Tuning a minibinder against a PIN family toxin

The starting design was an 88-residue helical minibinder that rested its third and fourth helices against a putative PIN family toxin from a toxin-antitoxin system of Longimicrobium sp.

Target sequence: MRLVLDTNVLIAAYATRGQCREILDHCLRAHEIVTAEVLLAELDEKLTRKLKFSVESAREVLSLLRSRVELVDPPPLDPPACRDPDDDWVLATAVEADCHCIVTGDKDLLVLHPFRTIAIIPPGSFWRWEASFTSLA

Starting binder: QNIFDEVREQLEILLEDFSSSEAKEEILESFEKIAKKYSSKEFTKSNINNFFQELLIELLDILDEDEEDDEISQKILKAILDLYEKHQ

Structure prediction before any mutation:
Amino acid sequence: MRLVLDTNVLIAAYATRGQCREILDHCLRAHEIVTAEVLLAELDEKLTRKLKFSVESAREVLSLLRSRVELVDPPPLDPPACRDPDDDWVLATAVEADCHCIVTGDKDLLVLHPFRTIAIIPPGSFWRWEASFTSLA
Amino acid sequence: QNIFDEVREQLEILLEDFSSSEAKEEILESFEKIAKKYSSKEFTKSNINNFFQELLIELLDILDEDEEDDEISQKILKAILDLYEKHQ
């Protein structure tokens, strides 16, 4: 399946050893992860400014992602769905790439589930959702 | 004296100077909800890591682009990651 992992899920996957890291490693092997340059720019900015990653460490994360995931160039989401326009870019990316789901902990995104045909799920529900998706599809 | 008490203490100290009382309350509420969820689970490395991961995601969401509190936000995130590393 095709999916977007939002910026904070990716940060958690690289910053800690938990379910987000397991989800990332699994999806890199078994699914098609989609992102956009606008989302990668947000990731870079959060890694360096909020998490104080060195420029080198942030570059390594971004280089790995660019080599392993599909990049799309979405138009802005129309109409906007979120209070924070940065969250709309997650939706716009998933729409442009015909993704099956978005994995996020962001409550402003989760409340929109389902968005058109796109599931919006928290990381803690991913494995249960994946199992039901492959079972029914 | 457990992981949740250590995190709570750090949040209370660092949030004293936080300018947004709405965000401060949201952080503390989210922390208590997550801590309650994980306090009912076994103290395995997996559960500890998932607690810190879930807390980190919530903090990143709440501590979004607030320029006035950016330095305090960086300190909060560092404190959480330092506690995560301490408990590895």

On helix 3, the binder's L56, I57 and L60 covered the target's N8, I11 and A12, while its N50 and Q53 hydrogen bonded to the target backbone at Q19 and C20. Further along, binder E58 paired with target K107, and binder D61 sat near the similarly charged target D106. Helix 4 touched the target's R49 and K50 and, through binder Y84, its T16 and R17.

Every structure and outcome here was computed, not measured in an experiment. Each variant was built on, and compared with, the best design so far, called the parent sequence.

The first variant swapped Q to S at position 53, D to E at 70 and K to Q at 78, and predicted affinity was higher. Serine gave up glutamine's backbone hydrogen bonds, and E70 only grazed target R49. Elsewhere, binder I57 reached target C20 and binder D64 hydrogen bonded to target N8. A smaller residue at 53 may have let the helix settle differently, though no swap was tested alone. This became the parent sequence.

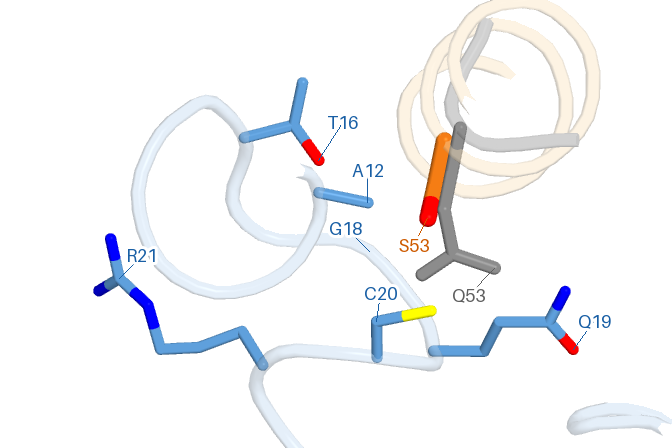
Q to S at position 53 near target G18, Q19 and C20, with the old side chain gray, the new one orange and the target blue. In every panel, a dashed line is a polar contact in that particular model; the text follows the consensus of the predictions, so the two can differ.

Next came N to E at position 49, D to R at 61 and D to Q at 64, which gave much lower predicted affinity. Arginine put a positive charge beside target K107, whose salt bridge with binder E58 disappeared. Q64 lost the hydrogen bond to target N8 and held target K46 by a hydrogen bond instead of a salt bridge. Both changes plausibly hurt.

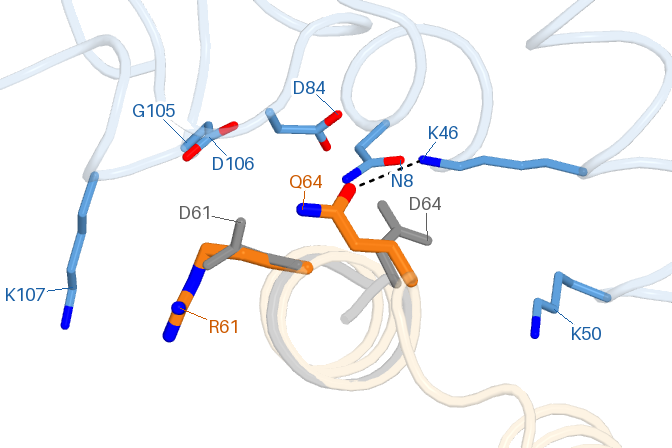
D to R at position 61 and D to Q at 64, with target N8, K46, D106 and K107.

With S to M at position 53 and Q to D at 88, predicted affinity fell sharply. Methionine pressed against target G18, Q19 and C20, while the binder's recently gained I57 and D64 contacts vanished. Its bulk may have propped the helix away, though the swap at 88 could share the blame.

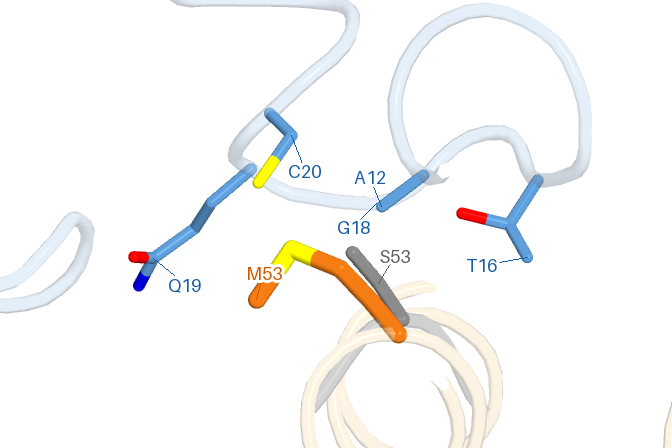
S to M at position 53, beside target G18, Q19 and C20.

Swapping N to T at position 50 and E to Y at 58 left predicted affinity far lower. Threonine touched target Q19 but lacked asparagine's hydrogen bond to its backbone. Tyrosine found no lasting partner in place of the salt bridge to target K107.

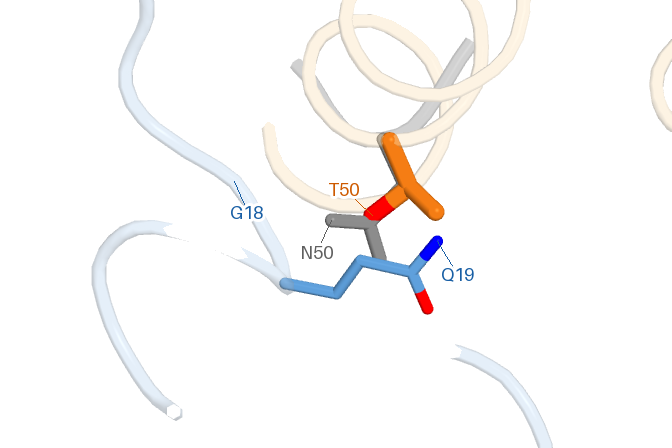
N to T at position 50, with target G18 and Q19.

Predicted affinity was also much lower for N to V at position 50, E to D at 58 and Y to N at 84. Valine's side chain could not hydrogen bond to target Q19, and D58 lost the salt bridge. N84 only brushed target T16, surrendering tyrosine's packing there and its hydrogen bond to the target's R17 backbone.

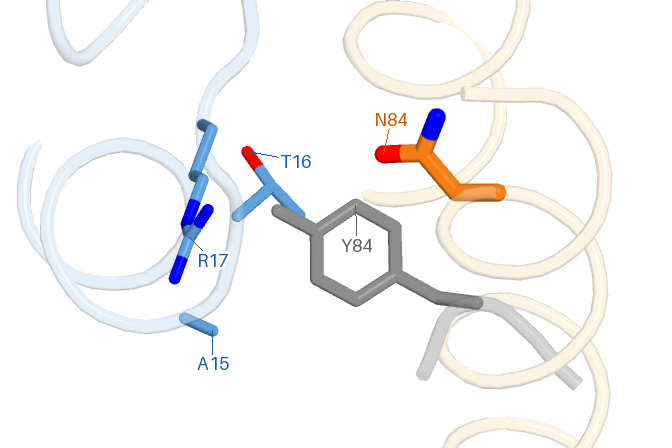
Y to N at position 84, with target A15, T16 and R17.

A variant with Y to W at position 84 and Q to F at 88 came out far lower in predicted affinity. It could not be placed reliably on the target, so no new contacts could explain the result. Tryptophan lacks tyrosine's hydroxyl and needs more room, which may have mattered.

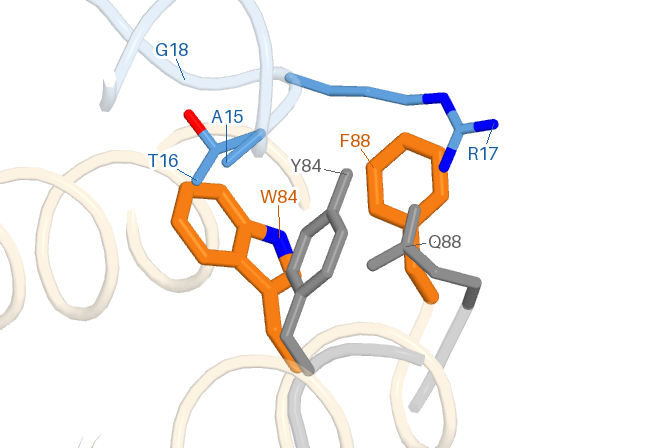
Y to W at position 84 and Q to F at 88, near target T16 and R17.

Changing L to Y at position 63 and Y to L at 84 lowered predicted affinity greatly. Leucine still lay against target T16 but made no hydrogen bond to target R17, suggesting that hydrophobic contact alone was not enough. Position 63 also lost its backbone hydrogen bond to target K50.

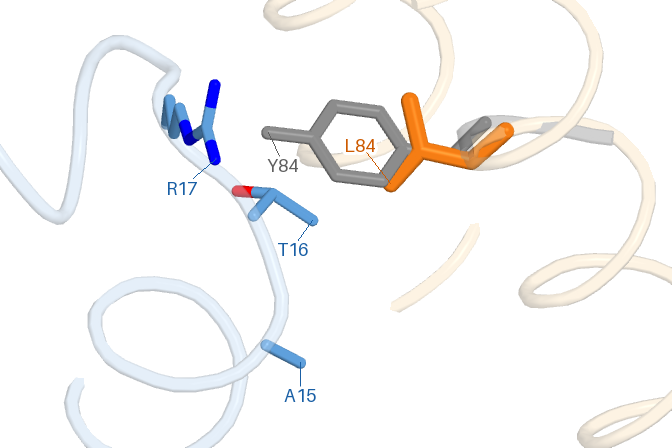
Y to L at position 84, with target A15, T16 and R17.

L to N at position 60, together with Q to Y at 88, brought a steep drop in predicted affinity. The binding arrangement was too uncertain to read. Leucine had covered target N8 and I11, a spot that a small polar side chain would probably fill poorly.

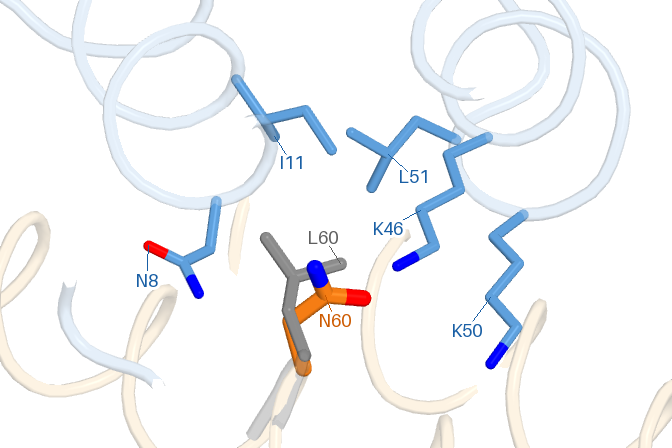
L to N at position 60, near target N8, I11 and L51.

Swapping D to E at position 5 and E to D at 58 left predicted affinity about the same. Position 5 stayed clear of the target, and the shorter aspartate at 58 lost the salt bridge to target K107. That bridge therefore looked dispensable, pointing suspicion at positions 50 and 84 in the earlier variant containing D58.

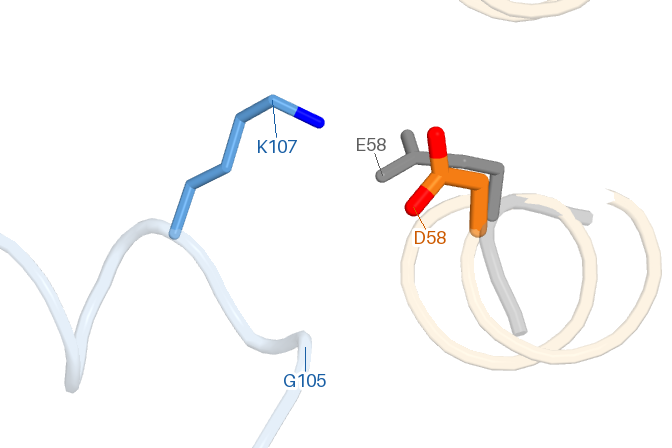
E to D at position 58, with target G105 and K107.

For D to N at position 66 and Q to M at 88, predicted affinity was lower. Only faint contacts were lost, with target K50 and R17 respectively, and they offered little explanation. The parent sequence stayed as it was.

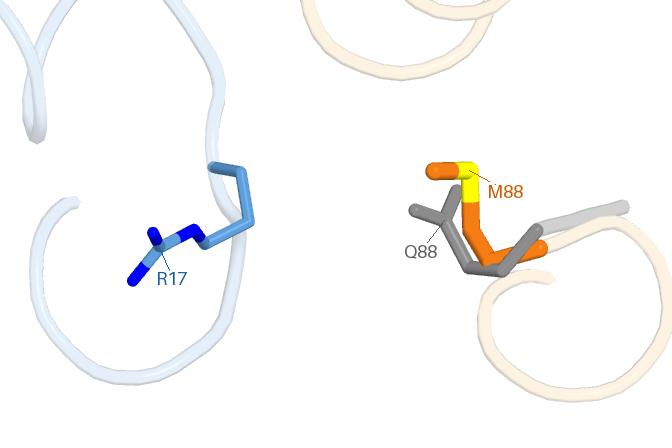
Q to M at position 88, with target R17.

The next variant swapped N to D at position 49 and D to N at 61, and predicted affinity rose. D49 rested on target R17 as asparagine had. N61 removed a negative charge beside target D106 and hydrogen bonded to target N8 and the backbone of target G105. Trading repulsion for hydrogen bonds was the likelier source of the gain, and both swaps entered the parent sequence.

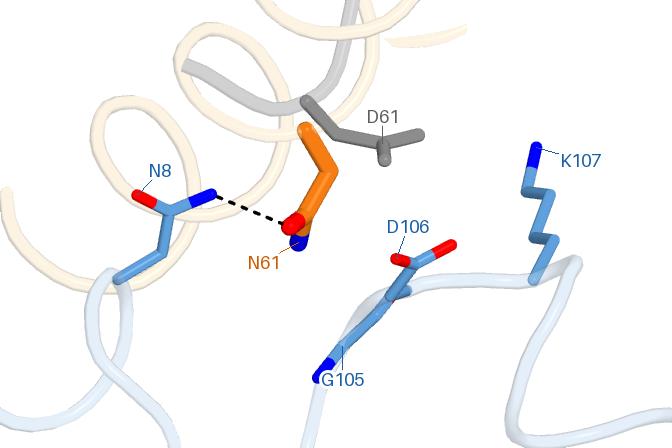
D to N at position 61, with target N8, G105 and D106.

D to F at position 49, N to G at 50 and L to M at 60 made predicted affinity much lower. F49 and M60 kept their predecessors' partners, but glycine lost the hydrogen bond to target Q19. Glycine also tends to destabilize helices, making it the most obvious suspect.

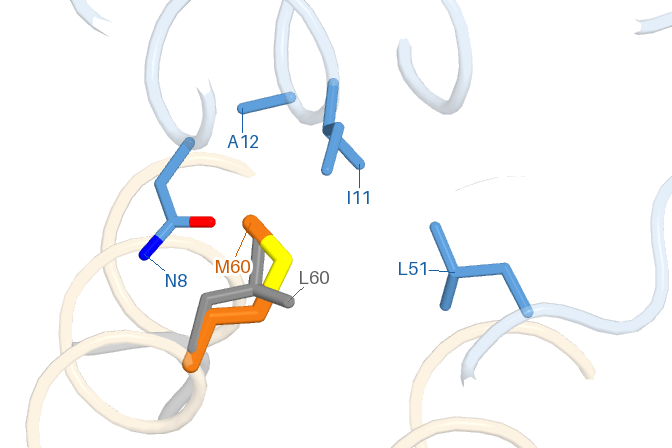
L to M at position 60, with target N8, I11 and A12.

Predicted affinity held steady after E to Q at position 65 and L to I at 81. Glutamine removed a negative charge near target D106 and D108, and isoleucine settled against target A15. Both looked helpful, yet the pair brought no clear gain and was not kept.

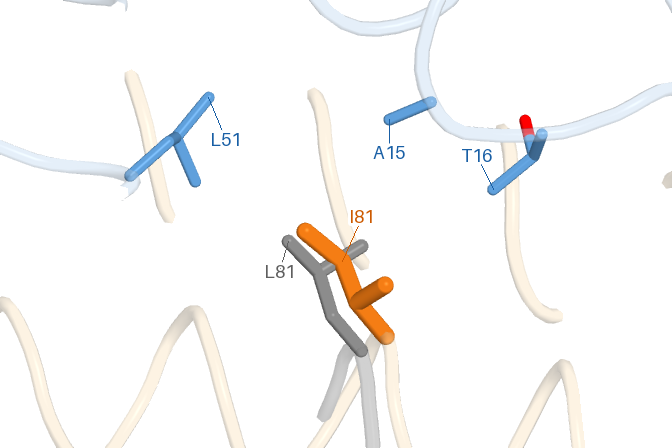
L to I at position 81, with target A15, T16 and L51.

Swapping I to V at position 57 and E to K at 65 gave higher predicted affinity. Lysine turned repulsion into a salt bridge with target D108. Valine touched target N8 and V9 more lightly than isoleucine had, and binder S53 gained a hydrogen bond to the target's C20 backbone. Reversing the charge may have achieved what neutralizing it had not, though the smaller valine could also have helped. This became the parent sequence.

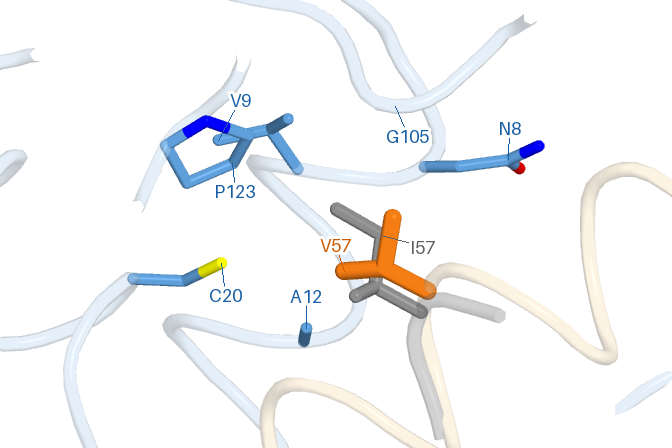
I to V at position 57, with target N8, V9, A12 and C20.

With L to I at position 60 and E to Q at 70, predicted affinity was far lower. Isoleucine still met target N8 and I11, though its branching could have altered the fit. Glutamine lost the salt bridge that E70 had by then formed with target R49, and new bridges elsewhere evidently did not compensate.

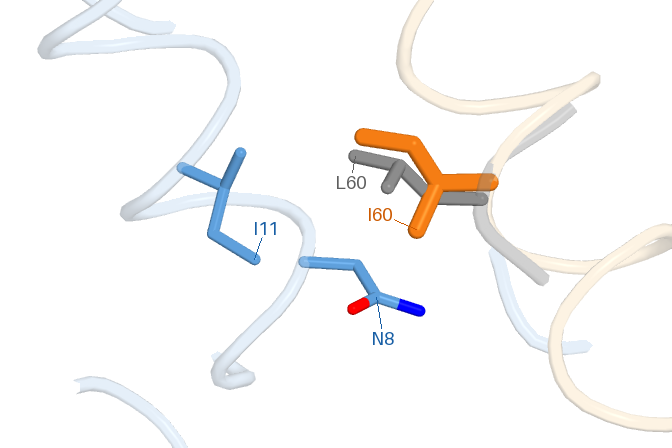
L to I at position 60, with target N8 and I11.

K to R at position 33 and N to D at 50 produced no clear change in predicted affinity. Aspartate preserved the hydrogen bond to the target's Q19 backbone, which threonine, valine and glycine had lost, supporting that bond's importance. Binder D50 and R33 also lay near like charges, target E22 and K107 respectively. Neither swap was kept.

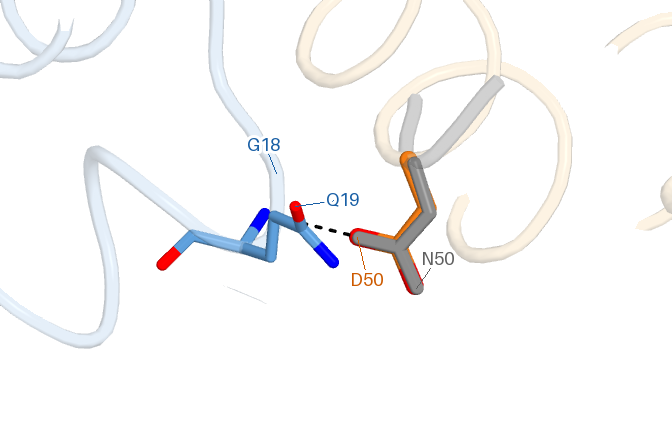
N to D at position 50, with target G18 and Q19.

Pairing K to R at position 33 with E to P at 67 left predicted affinity essentially unchanged. Arginine again approached target K107, while position 67, in a binder loop, had no lasting target contact before or after. The parent sequence stood.

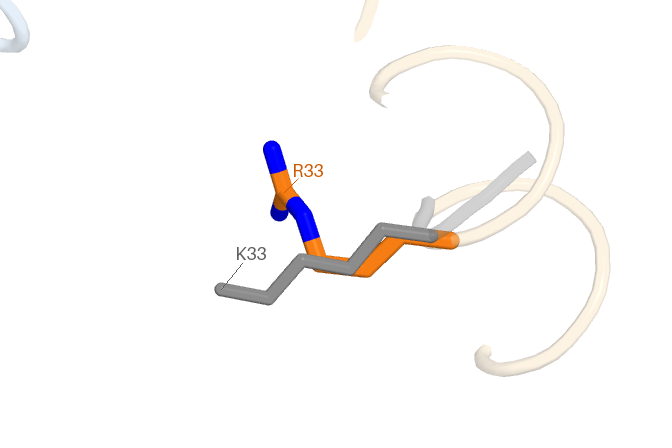
K to R at position 33, with no target residue close enough to be drawn.

The best design overall carried D49, S53, V57, N61, K65, E70 and Q78. Its modelled interface was confident, and its predicted affinity was far higher than that of the starting design.

Final binder: QNIFDEVREQLEILLEDFSSSEAKEEILESFEKIAKKYSSKEFTKSNIDNFFSELLVELLNILDKDEEDEEISQKILQAILDLYEKHQ

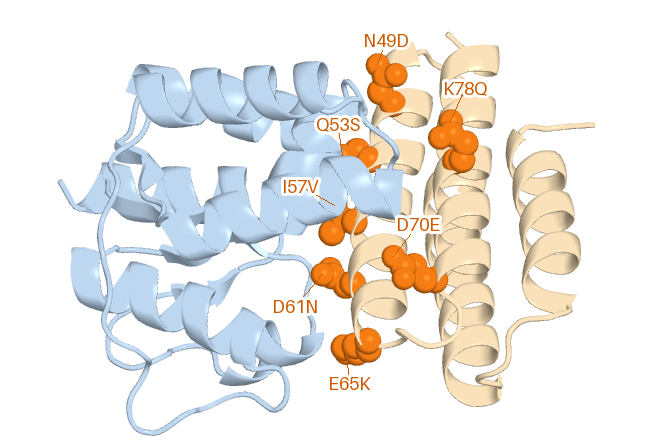
The final complex, with the target pale blue, the binder pale orange and the side chains that differ from the start as orange spheres.

Because swaps came in groups, the lessons for single positions remain inferences. The predictions favored a helix 3 with leucines at binder positions 56 and 60 over the target's N8, I11 and A12, and compact side chains at 53 and 57. They favored hydrogen bonds to the target backbone: asparagine or aspartate at binder position 50 for Q19, asparagine at 61 for G105, and tyrosine at 84 for R17. Charges fared best when complementary, with the binder's D64 facing target K46, its K65 facing target D108 and its E70 facing target R49, although the bridge from position 58 seemed optional.

The predictions argued against bulk at binder position 53, either an acid or an arginine at 61, and losing the hydrogen bond at 50. Every variant that replaced the binder's L60, Y84 or Q88 had lower predicted affinity, so these are best left alone, even though the contacts did not reveal why Q88 might matter.